# Building a binder for an Acetomicrobium helix-turn-helix regulator

The target was a helix-turn-helix transcriptional regulator from Acetomicrobium, possibly one domain of it. Proteins of this class typically bind DNA. The chemical problem was a mixed surface: a greasy patch of phenylalanine and isoleucine, flanked on one side by lysines and an arginine and on the other by a run of acidic residues. A binder had to cover the grease while placing the right charge on each flank. The structures and the changes in binding described here were all computed, and none was measured.

Target sequence: MAKVGSRFKKIFKEAQQHPAYWMEDLRLQFLEGISAIMESQGITQKELADRMAVSEAYISRVFNDNVEKNFTLNTLVELSKAVNAEVKIIVTPQKSKGV

Starting binder: SEAALAEAAAQIDAAIDEVLGKLTPEDLAGGKLQLVINIYPARRKGEPPQMAVRVMVFPLDPKTDWPLKRLQVKDVYLSDEQIAALLQSVREDQ

The predicted pose of the binder on its target:
Amino acid sequence: MAKVGSRFKKIFKEAQQHPAYWMEDLRLQFLEGISAIMESQGITQKELADRMAVSEAYISRVFNDNVEKNFTLNTLVELSKAVNAEVKIIVTPQKSKGV
Amino acid sequence: SEAALAEAAAQIDAAIDEVLGKLTPEDLAGGKLQLVINIYPARRKGEPPQMAVRVMVFPLDPKTDWPLKRLQVKDVYLSDEQIAALLQSVREDQ
């Protein structure tokens, strides 16, 4: 009899060994920060698009998580500027694993 | 908390089955696929932020193993109690 949640735990732990997990994690973390600022300041996606001189469709795709190729360092900087935010990246060492 | 874990796991298992069930023969024949699960705060219009579990399938570049454009995605929106139970379960298995 399989333990409750074993399928989730196996996939979740194994996925963290692949770049796809970490790329998506960074993207989601950043977009959450931008979304929080937009919500607090009443900035709509339409207004964000206007500030960046891009289409609303482009902004929607960035936030929709369906088009990963459109998320670059340039995109990070331009989004941050459009909401008057600064981005700092902190890299920390991981603790050693056994073996 | 045991009930919350079971309820969350059932929903996630269903999401896994859904994303895998949508793969076409072309997807399966096209090389290596990676199943990925992320947990993240999701914002839906008119709702407070709510934690979601995102289940995804990525094809991998056969030469580099780098993820390509993802083929499938499904979000499961869970209560704070359910998310806490999931994370505690992962932590206890460390």

In the starting model, the binder's first strand crossed the middle of the site. Its Ile37 and Ile39 covered the target's Phe8 and Phe12, while its Asn38 hydrogen-bonded to the backbone of the target's Tyr21. Binder Arg43 and Arg54 paired with target acids: Glu32 and Glu39 for the first, Glu24 for the second. Leu86 and Val90, on the binder's third helix, rested against Phe8, and Asp93 paired with the target's Lys9. This design was the first incumbent.

## 1. Valine 36 to leucine, asparagine 38 to histidine

Provided valine 36 to leucine and asparagine 38 to histidine were both present, the binder's hold on the target was predicted to stay about the same, so the incumbent remained. Both residues sit on the first strand. Val36 had touched the target's Ala15 and Tyr21, and the longer leucine added Ala20. His38 kept the hydrogen bond to Tyr21's backbone and reached Asp25 and Leu28 as well. Elsewhere, binder Trp66 lost its contact with Pro19, which may have offset some of the gain.

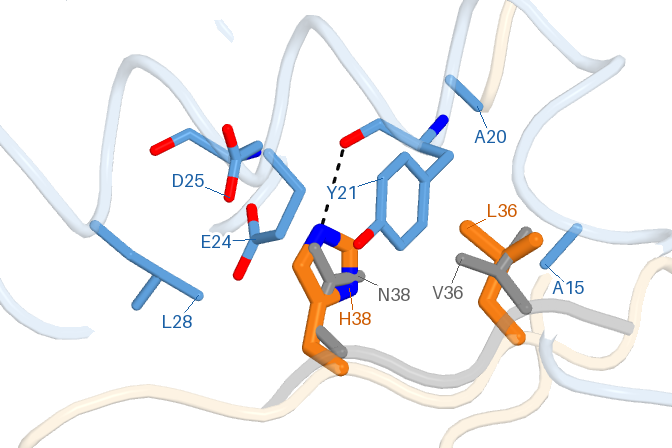
Valine 36 to leucine and asparagine 38 to histidine, old side chains gray and new ones orange, with the target's Ala15, Ala20, Tyr21, Glu24, Asp25 and Leu28 in blue. Only one of the repeated predictions is pictured each time, with dashes for its possible hydrogen bonds; the text counts only contacts that most of the models share.

## 2. Isoleucine 37 to threonine, serine 89 to glycine

With isoleucine 37 to threonine and serine 89 to glycine installed, the binder was predicted to be equivalent to the incumbent, which stayed in place. Ile37 had covered the target's Phe8, Ile11 and Phe12, whereas the smaller, more polar threonine kept only Ile11. On the third helix, Ser89 gave up its hydrogen bond to Lys9, and neighboring Val90 lost Phe8. The contacts do not explain why so much loss cost so little.

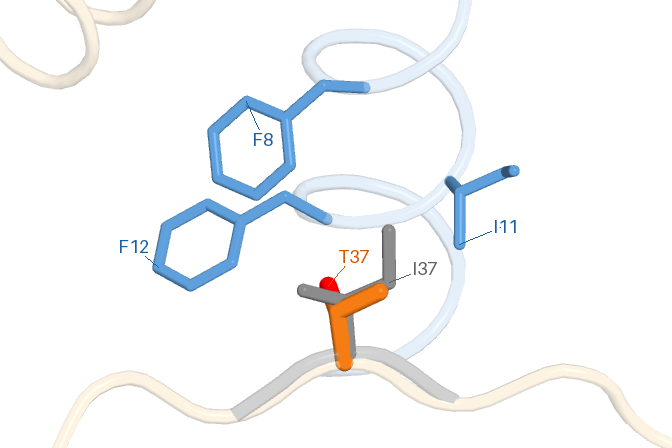
Isoleucine 37 to threonine, with the target's Phe8, Ile11 and Phe12.

## 3. Arginine 43 to methionine, arginine 54 to valine

In terms of binding the target, arginine 43 to methionine together with arginine 54 to valine presumably made the binder inferior to the incumbent, which was kept. Arg43 had paired with the target's Glu32 and Glu39; methionine still lay against Glu32, Ser35 and Ala36, but without charge. Arg54 had paired with Glu24, and valine merely grazed Leu28. Binder Asn38 swapped its bond to Tyr21's backbone for hydrogen bonds to Tyr21 and Asp25. Removing two positive charges facing acids is the likeliest reason, though the pair cannot be separated.

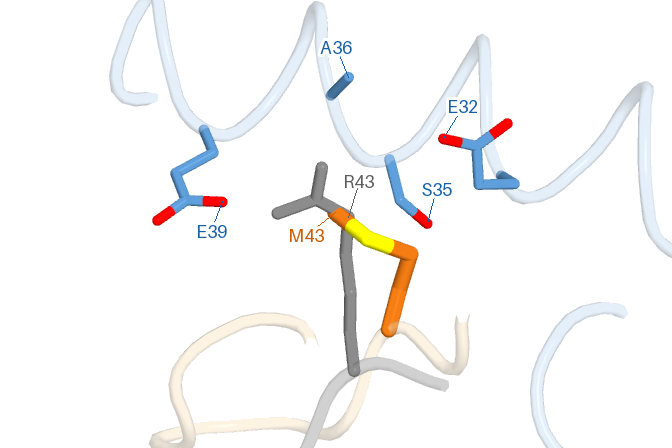
Arginine 43 to methionine, with the target's Glu32, Ser35, Ala36 and Glu39.

## 4. Leucine 86 to histidine, valine 90 to proline

Provided leucine 86 to histidine and valine 90 to proline were both present, the binder's hold on the target was predicted to loosen greatly, and the incumbent stood. Both residues had rested on the target's Phe8 from the third helix. The mutant gave no reliable bound model, so its new contacts cannot be read. Putting the more polar histidine against a greasy phenylalanine may have contributed, but the proline came with it.

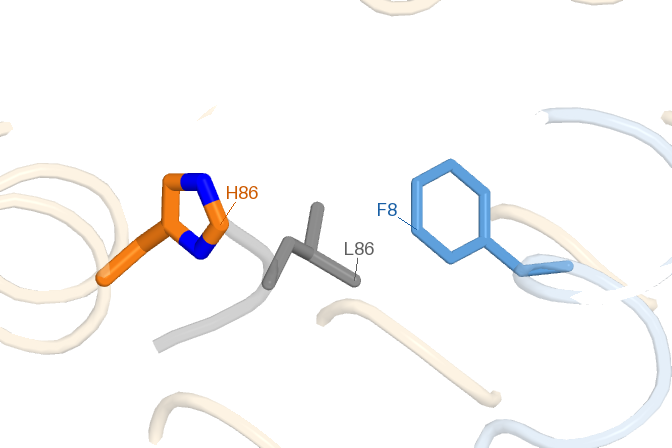
Leucine 86 to histidine, laid onto the earlier design's pose, with the target's Phe8.

## 5. Proline 41 to arginine, tryptophan 66 to phenylalanine

With proline 41 to arginine and tryptophan 66 to phenylalanine installed, the binder was predicted to be superior, and this mutant became the incumbent. Residue 41, at the end of the first strand, touched the target's Glu32 both before and after. Residue 66, in a loop, kept its contacts with Pro19 and Met23 despite the smaller ring. A positive charge beside Glu32 is a plausible source of the gain, but the two mutations were not tested apart.

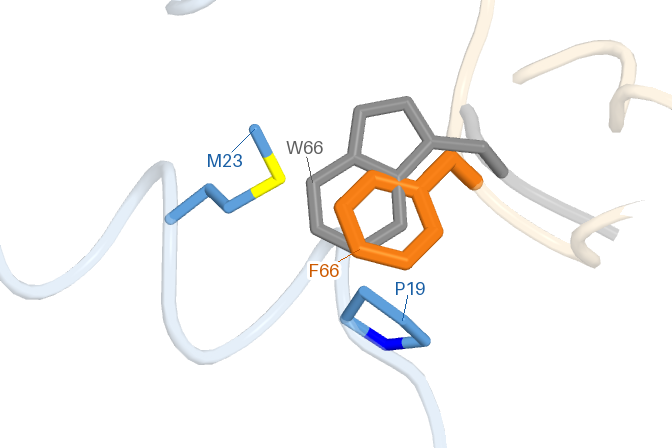
Tryptophan 66 to phenylalanine, with the target's Pro19 and Met23.

## 6. Phenylalanine 58 to arginine, phenylalanine 66 to tryptophan

In terms of binding the target, phenylalanine 58 to arginine with phenylalanine 66 to tryptophan presumably left the binder on par with the incumbent, which did not change. Phe58, on the second strand, had lain against the target's Ala20 and Asn66; arginine instead paired with Glu68. The restored Trp66 met the same Pro19 and Met23, while binder Val36 lost Ala15. A new charge pair may have made up for the lost aromatic contact.

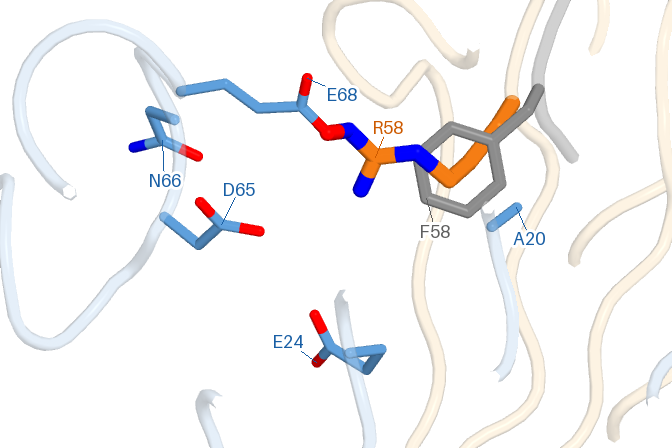
Phenylalanine 58 to arginine, with the target's Ala20, Glu24, Asp65, Asn66 and Glu68.

## 7. Alanine 6 to glutamine, glutamine 94 to arginine

Provided alanine 6 to glutamine and glutamine 94 to arginine were both present, the binder's hold on the target was predicted to stay about where it was, and the incumbent was retained. Residue 6, on the first helix, made only slight contact with the target's Val4 in either form. Arg94, at the binder's tail, came near Lys13, a charge of the same sign. Both positions touched the target so lightly that little change would be expected.

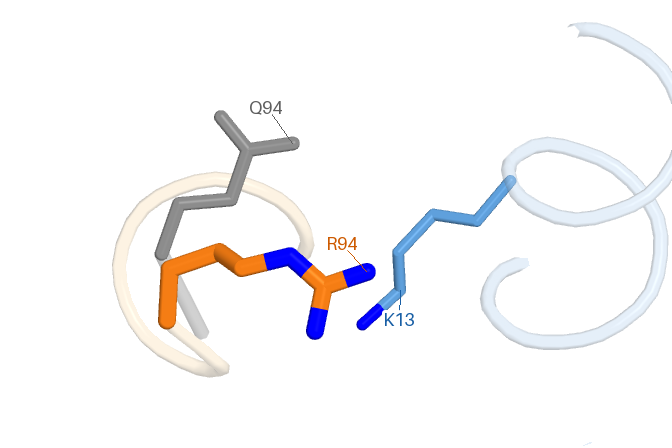
Glutamine 94 to arginine, with the target's Lys13.

## 8. Phenylalanine 58 to glutamine, lysine 69 to glutamate

With phenylalanine 58 to glutamine and lysine 69 to glutamate installed, the binder was predicted to be equivalent, so the incumbent was unchanged. Gln58 only skimmed the target's Ala20 and lost Asn66. Glu69, in a loop, lay against Glu68, an unfavorable match of charges. In exchange, binder Asp65 met Pro19 and binder Arg70 paired with Glu24, which may have balanced the losses.

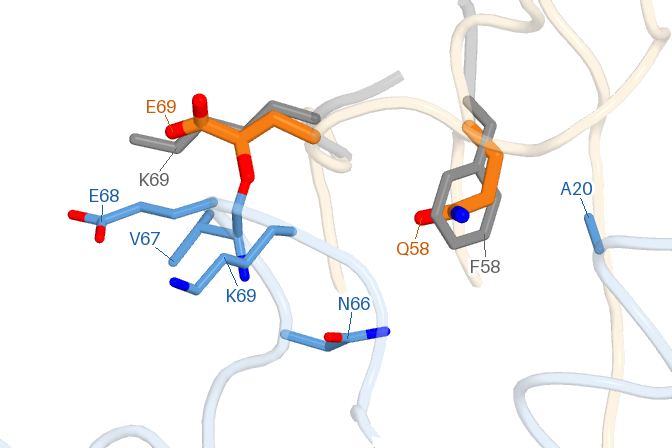
Phenylalanine 58 to glutamine and lysine 69 to glutamate, with the target's Ala20, Asn66, Val67, Glu68 and Lys69.

## 9. Glycine 21 to serine, aspartate 93 to glutamate

In terms of binding the target, glycine 21 to serine with aspartate 93 to glutamate presumably made the binder no better or worse than the incumbent, which carried on. Residue 21 had no lasting contact in either form. Glu93 kept the pairing with the target's Lys9 and Lys13, as its unchanged charge would suggest. Binder Arg70 traded its contact with Asn66 for a hydrogen bond to the backbone of the target's Asp65.

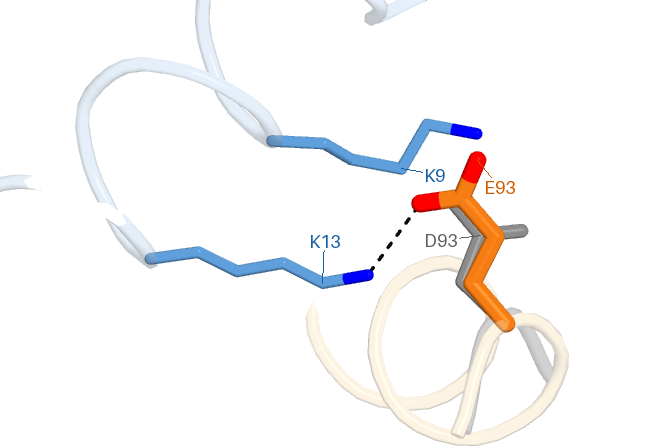
Aspartate 93 to glutamate, with the target's Lys9 and Lys13.

## 10. Asparagine 38 to aspartate, arginine 54 to leucine

Provided asparagine 38 to aspartate and arginine 54 to leucine were both present, the binder's hold on the target was predicted to be essentially unchanged, and the incumbent stayed. Asp38 lost the bond to Tyr21's backbone and sat near the target's Asp25, a repulsive neighbor, but it hydrogen-bonded to Tyr21 and paired with Lys97. Leu54 gave up the pairing with Glu24 and lay on Leu28. Binder Arg70 then paired with Glu24, perhaps covering for the missing arginine.

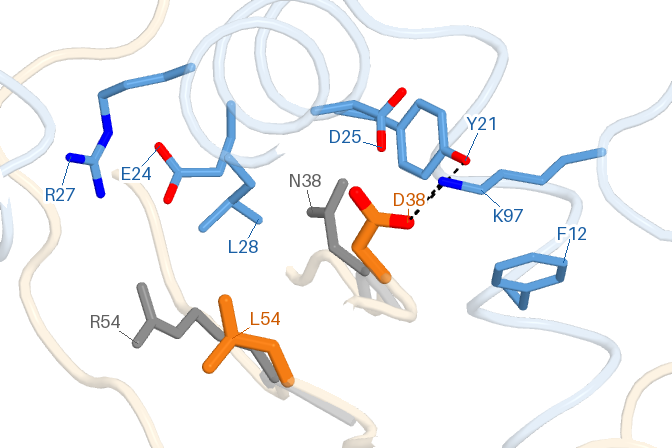
Asparagine 38 to aspartate and arginine 54 to leucine, with the target's Phe12, Tyr21, Glu24, Asp25, Arg27, Leu28 and Lys97.

## 11. Isoleucine 37 to lysine, leucine 86 to valine

With isoleucine 37 to lysine and leucine 86 to valine installed, the binder was predicted to be far inferior, and the incumbent was kept. Ile37 had covered the target's Phe8, Ile11 and Phe12, and Leu86 had rested on Phe8. No dependable bound model emerged to show what replaced those contacts. A charged lysine facing that greasy cluster is a likely culprit, since uncharged threonine had been tolerated there, but the loss at residue 86 cannot be excluded.

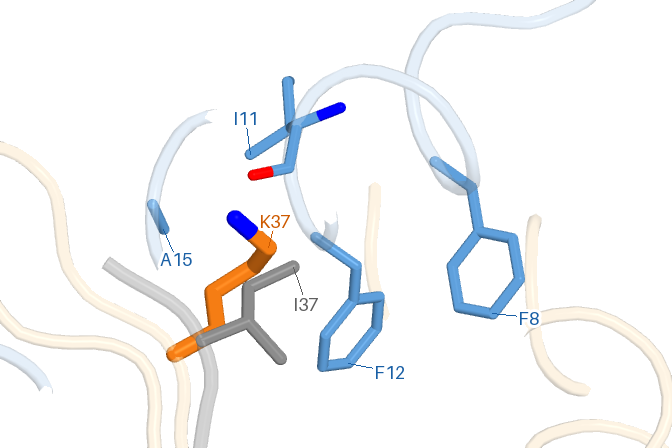
Isoleucine 37 to lysine, with the target's Phe8, Ile11, Phe12 and Ala15.

## 12. Leucine 60 to valine, valine 73 to lysine

In terms of binding the target, leucine 60 to valine with valine 73 to lysine presumably made the binder superior to the incumbent, and it took over that role. Residue 60, in a loop, lost a faint contact with the target's His18. Residue 73, on the third strand, went from no lasting contact to grazing Asn64. Around them, binder Arg54 paired with the target's Asp65, Lys69 lay against Glu68, and Arg70 paired with Glu24. Extra positive charge near this acidic edge may have helped, though the pair was not separated.

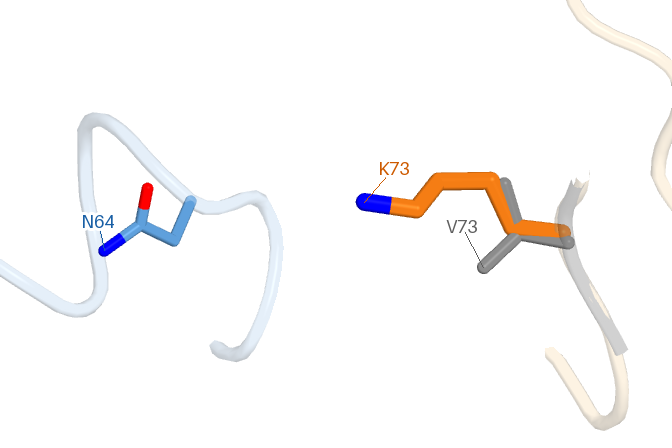
Valine 73 to lysine, with the target's Asn64.

## 13. Alanine 6 to leucine, leucine 35 to proline

Provided alanine 6 to leucine and leucine 35 to proline were both present, the binder's hold on the target was predicted to stay much the same, leaving the incumbent in place. Leu6 gained contact with the target's Met1 and Val4. Pro35, on the first strand, kept only a glancing touch on Ile11 and Ala15. Binder Asp65 hydrogen-bonded to His18, while Val36 lost Ala20. The larger greasy side chain at residue 6 may have compensated for the weaker contact at 35.

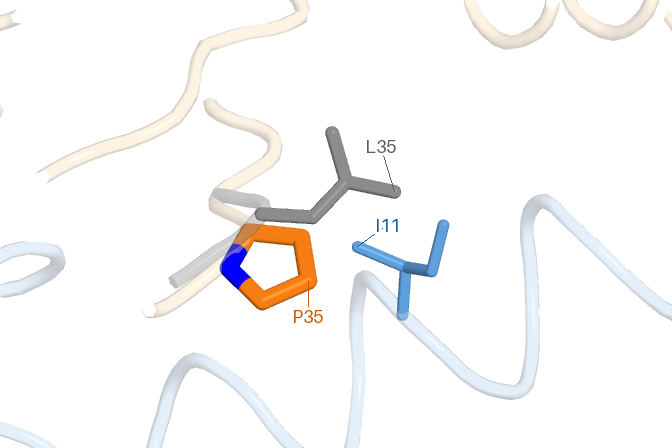
Leucine 35 to proline, with the target's Ile11.

## 14. Asparagine 38 to valine, leucine 86 to phenylalanine

With asparagine 38 to valine and leucine 86 to phenylalanine installed, the binder was predicted to be inferior, and the incumbent held its place. Val38 touched the target's Tyr21 and Asp25 but lost the backbone hydrogen bond. Phe86 covered both Phe8 and Phe12. Meanwhile, binder Arg54 lost its pairing with the target's Asp65, Lys69 lost Glu68, and Arg70 lost its bond to Asp65's backbone. Those lost polar and charged contacts may have outweighed the added aromatic one.

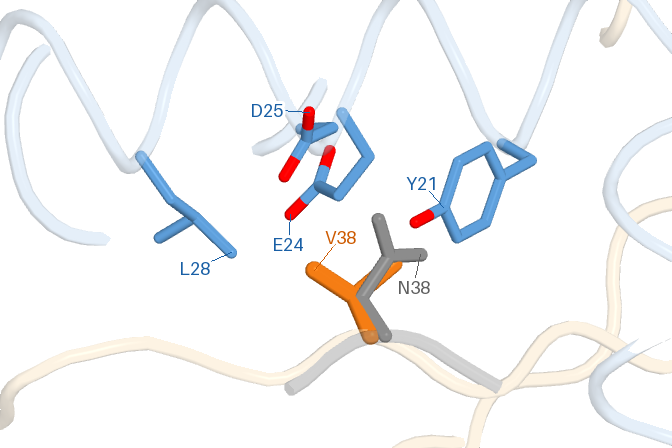
Asparagine 38 to valine, with the target's Tyr21, Glu24, Asp25 and Leu28.

## 15. Alanine 9 to glutamate, asparagine 38 to histidine

In terms of binding the target, alanine 9 to glutamate with asparagine 38 to histidine presumably made the binder far inferior to the incumbent, which remained. Ala9, on the first helix, had brushed the target's Val4 and Gly5; glutamate pressed on Gly5. His38 hydrogen-bonded to Asp25 rather than to Tyr21's backbone. Binder Asp13 gained a pairing with Arg7, but Leu5 lost Val4, Ile16 lost Ile11 and Val36 lost Ala20. The larger, charged residue 9 may have disturbed these greasy contacts.

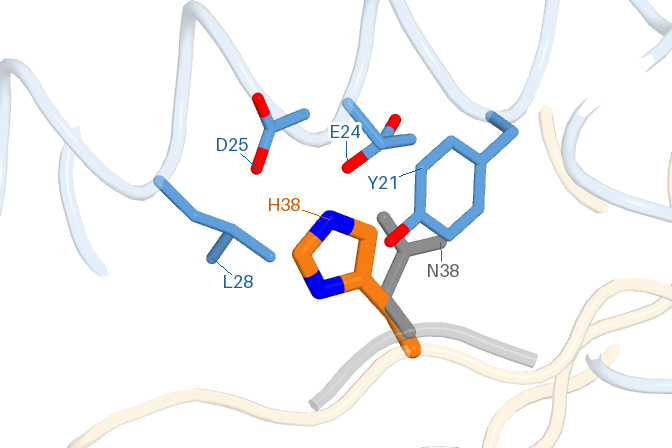
Asparagine 38 to histidine, with the target's Tyr21, Glu24, Asp25 and Leu28.

## 16. Alanine 9 to asparagine, arginine 43 to glutamate

Provided alanine 9 to asparagine and arginine 43 to glutamate were both present, the binder's hold on the target was predicted to loosen, and the incumbent was retained. Asn9 hydrogen-bonded to Gly5's backbone, and binder Asp13 paired with the target's Arg7. Against that, Leu5 lost Val4, and Glu43 lost both acidic partners, sitting near Glu39 with a matching charge. That reversal of charge probably hurt, although residue 9 had changed too.

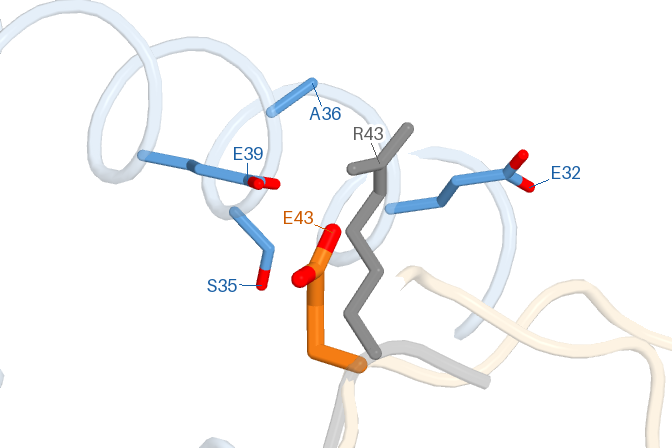
Arginine 43 to glutamate, with the target's Glu32, Ser35, Ala36 and Glu39.

## 17. Glutamine 34 to phenylalanine, leucine 86 to phenylalanine

With glutamine 34 to phenylalanine and leucine 86 to phenylalanine installed, the binder was predicted to be inferior, so the incumbent stood. Residue 34, at the start of the first strand, touched the target's His18 in both forms. Phe86 again reached Phe8 and Phe12, but binder Leu87 lost Phe12 and Val90 lost Phe8 and Lys13. The bulkier ring at 86 may have crowded out its helix neighbors.

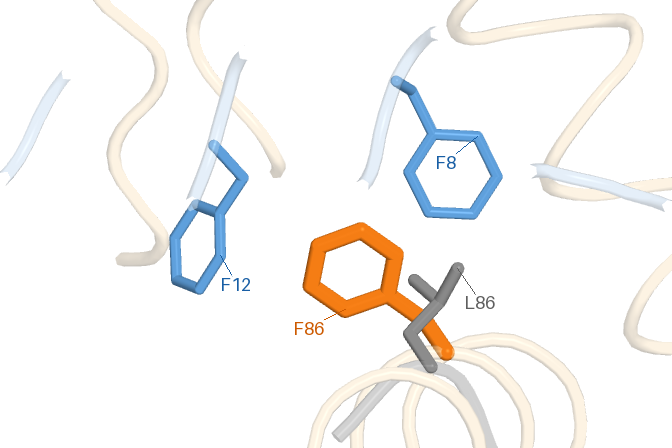
Leucine 86 to phenylalanine, with the target's Phe8 and Phe12.

## 18. Glutamine 34 to valine, asparagine 38 to isoleucine

In terms of binding the target, glutamine 34 to valine with asparagine 38 to isoleucine presumably left the binder on par with the incumbent, which was not replaced. Val34 kept His18. Ile38 lost the hydrogen bond to Tyr21's backbone but touched Tyr21, Glu24, Asp25 and Leu28. Broader greasy contact may have paid for the lost bond.

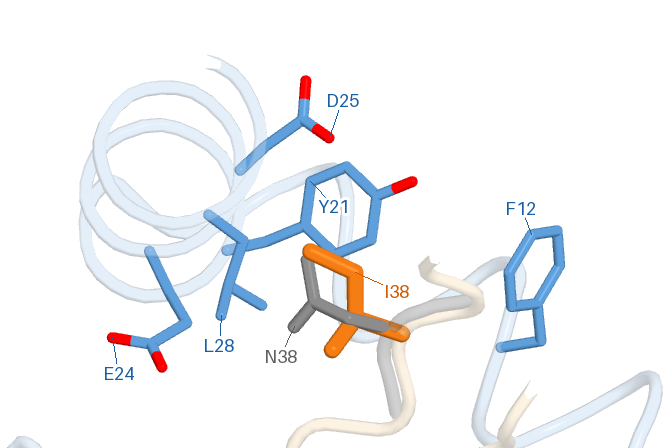
Asparagine 38 to isoleucine, with the target's Phe12, Tyr21, Glu24, Asp25 and Leu28.

## The best design

The last incumbent was the mutant from section 12. It differed from the starting binder by proline 41 to arginine, leucine 60 to valine, tryptophan 66 to phenylalanine and valine 73 to lysine, and was predicted to bind better than the start.

Final binder: SEAALAEAAAQIDAAIDEVLGKLTPEDLAGGKLQLVINIYRARRKGEPPQMAVRVMVFPVDPKTDFPLKRLQKKDVYLSDEQIAALLQSVREDQ

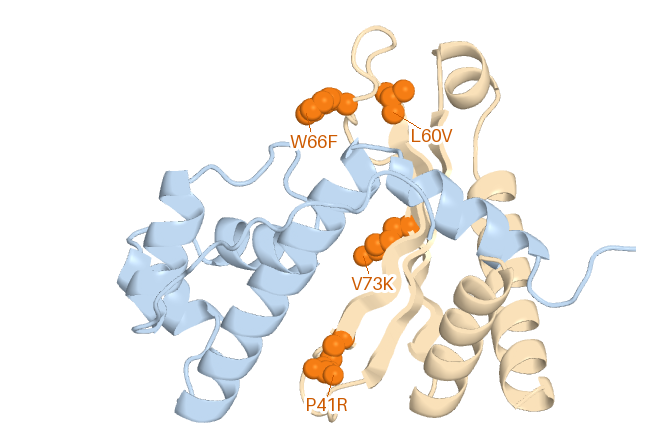
The whole final complex, target pale blue and binder pale orange, with the side chains that differ from the start as orange spheres.

## What this target wants from a binder

The predictions favor a greasy core facing the target's Phe8, Ile11 and Phe12. Binder residue 37 should stay uncharged: isoleucine served, threonine was tolerated, and lysine appeared in a mutant that failed badly. Leucine is the safest choice at 86, since histidine, valine and phenylalanine all appeared in weaker mutants, though always beside another mutation. Small alanine also looks best at 9, with the same caveat.

Opposite the target's acids, the predictions favor positive charge. Arginine at 43 faces Glu32 and Glu39, and both mutants lacking it were predicted to be worse. Arginine at 41 and lysine at 73 came with the two gains, but neither was isolated. Arginine 54 fits the same pattern, yet leucine there was tolerated in one pairing. On the opposite flank, an acid at 93 suits Lys9 and Lys13, and aspartate and glutamate served equally.

Other positions were more forgiving. Residue 38 accepted histidine, aspartate or isoleucine in mutants that matched the incumbent, so its hydrogen bond to Tyr21's backbone seems helpful but not essential. Residue 58 tolerated arginine and glutamine, and 66 worked as either phenylalanine or tryptophan. The main things to avoid are charge in the greasy core, acids facing Glu32 and Glu39, and extra bulk at 86, where new contacts came at the expense of neighboring ones.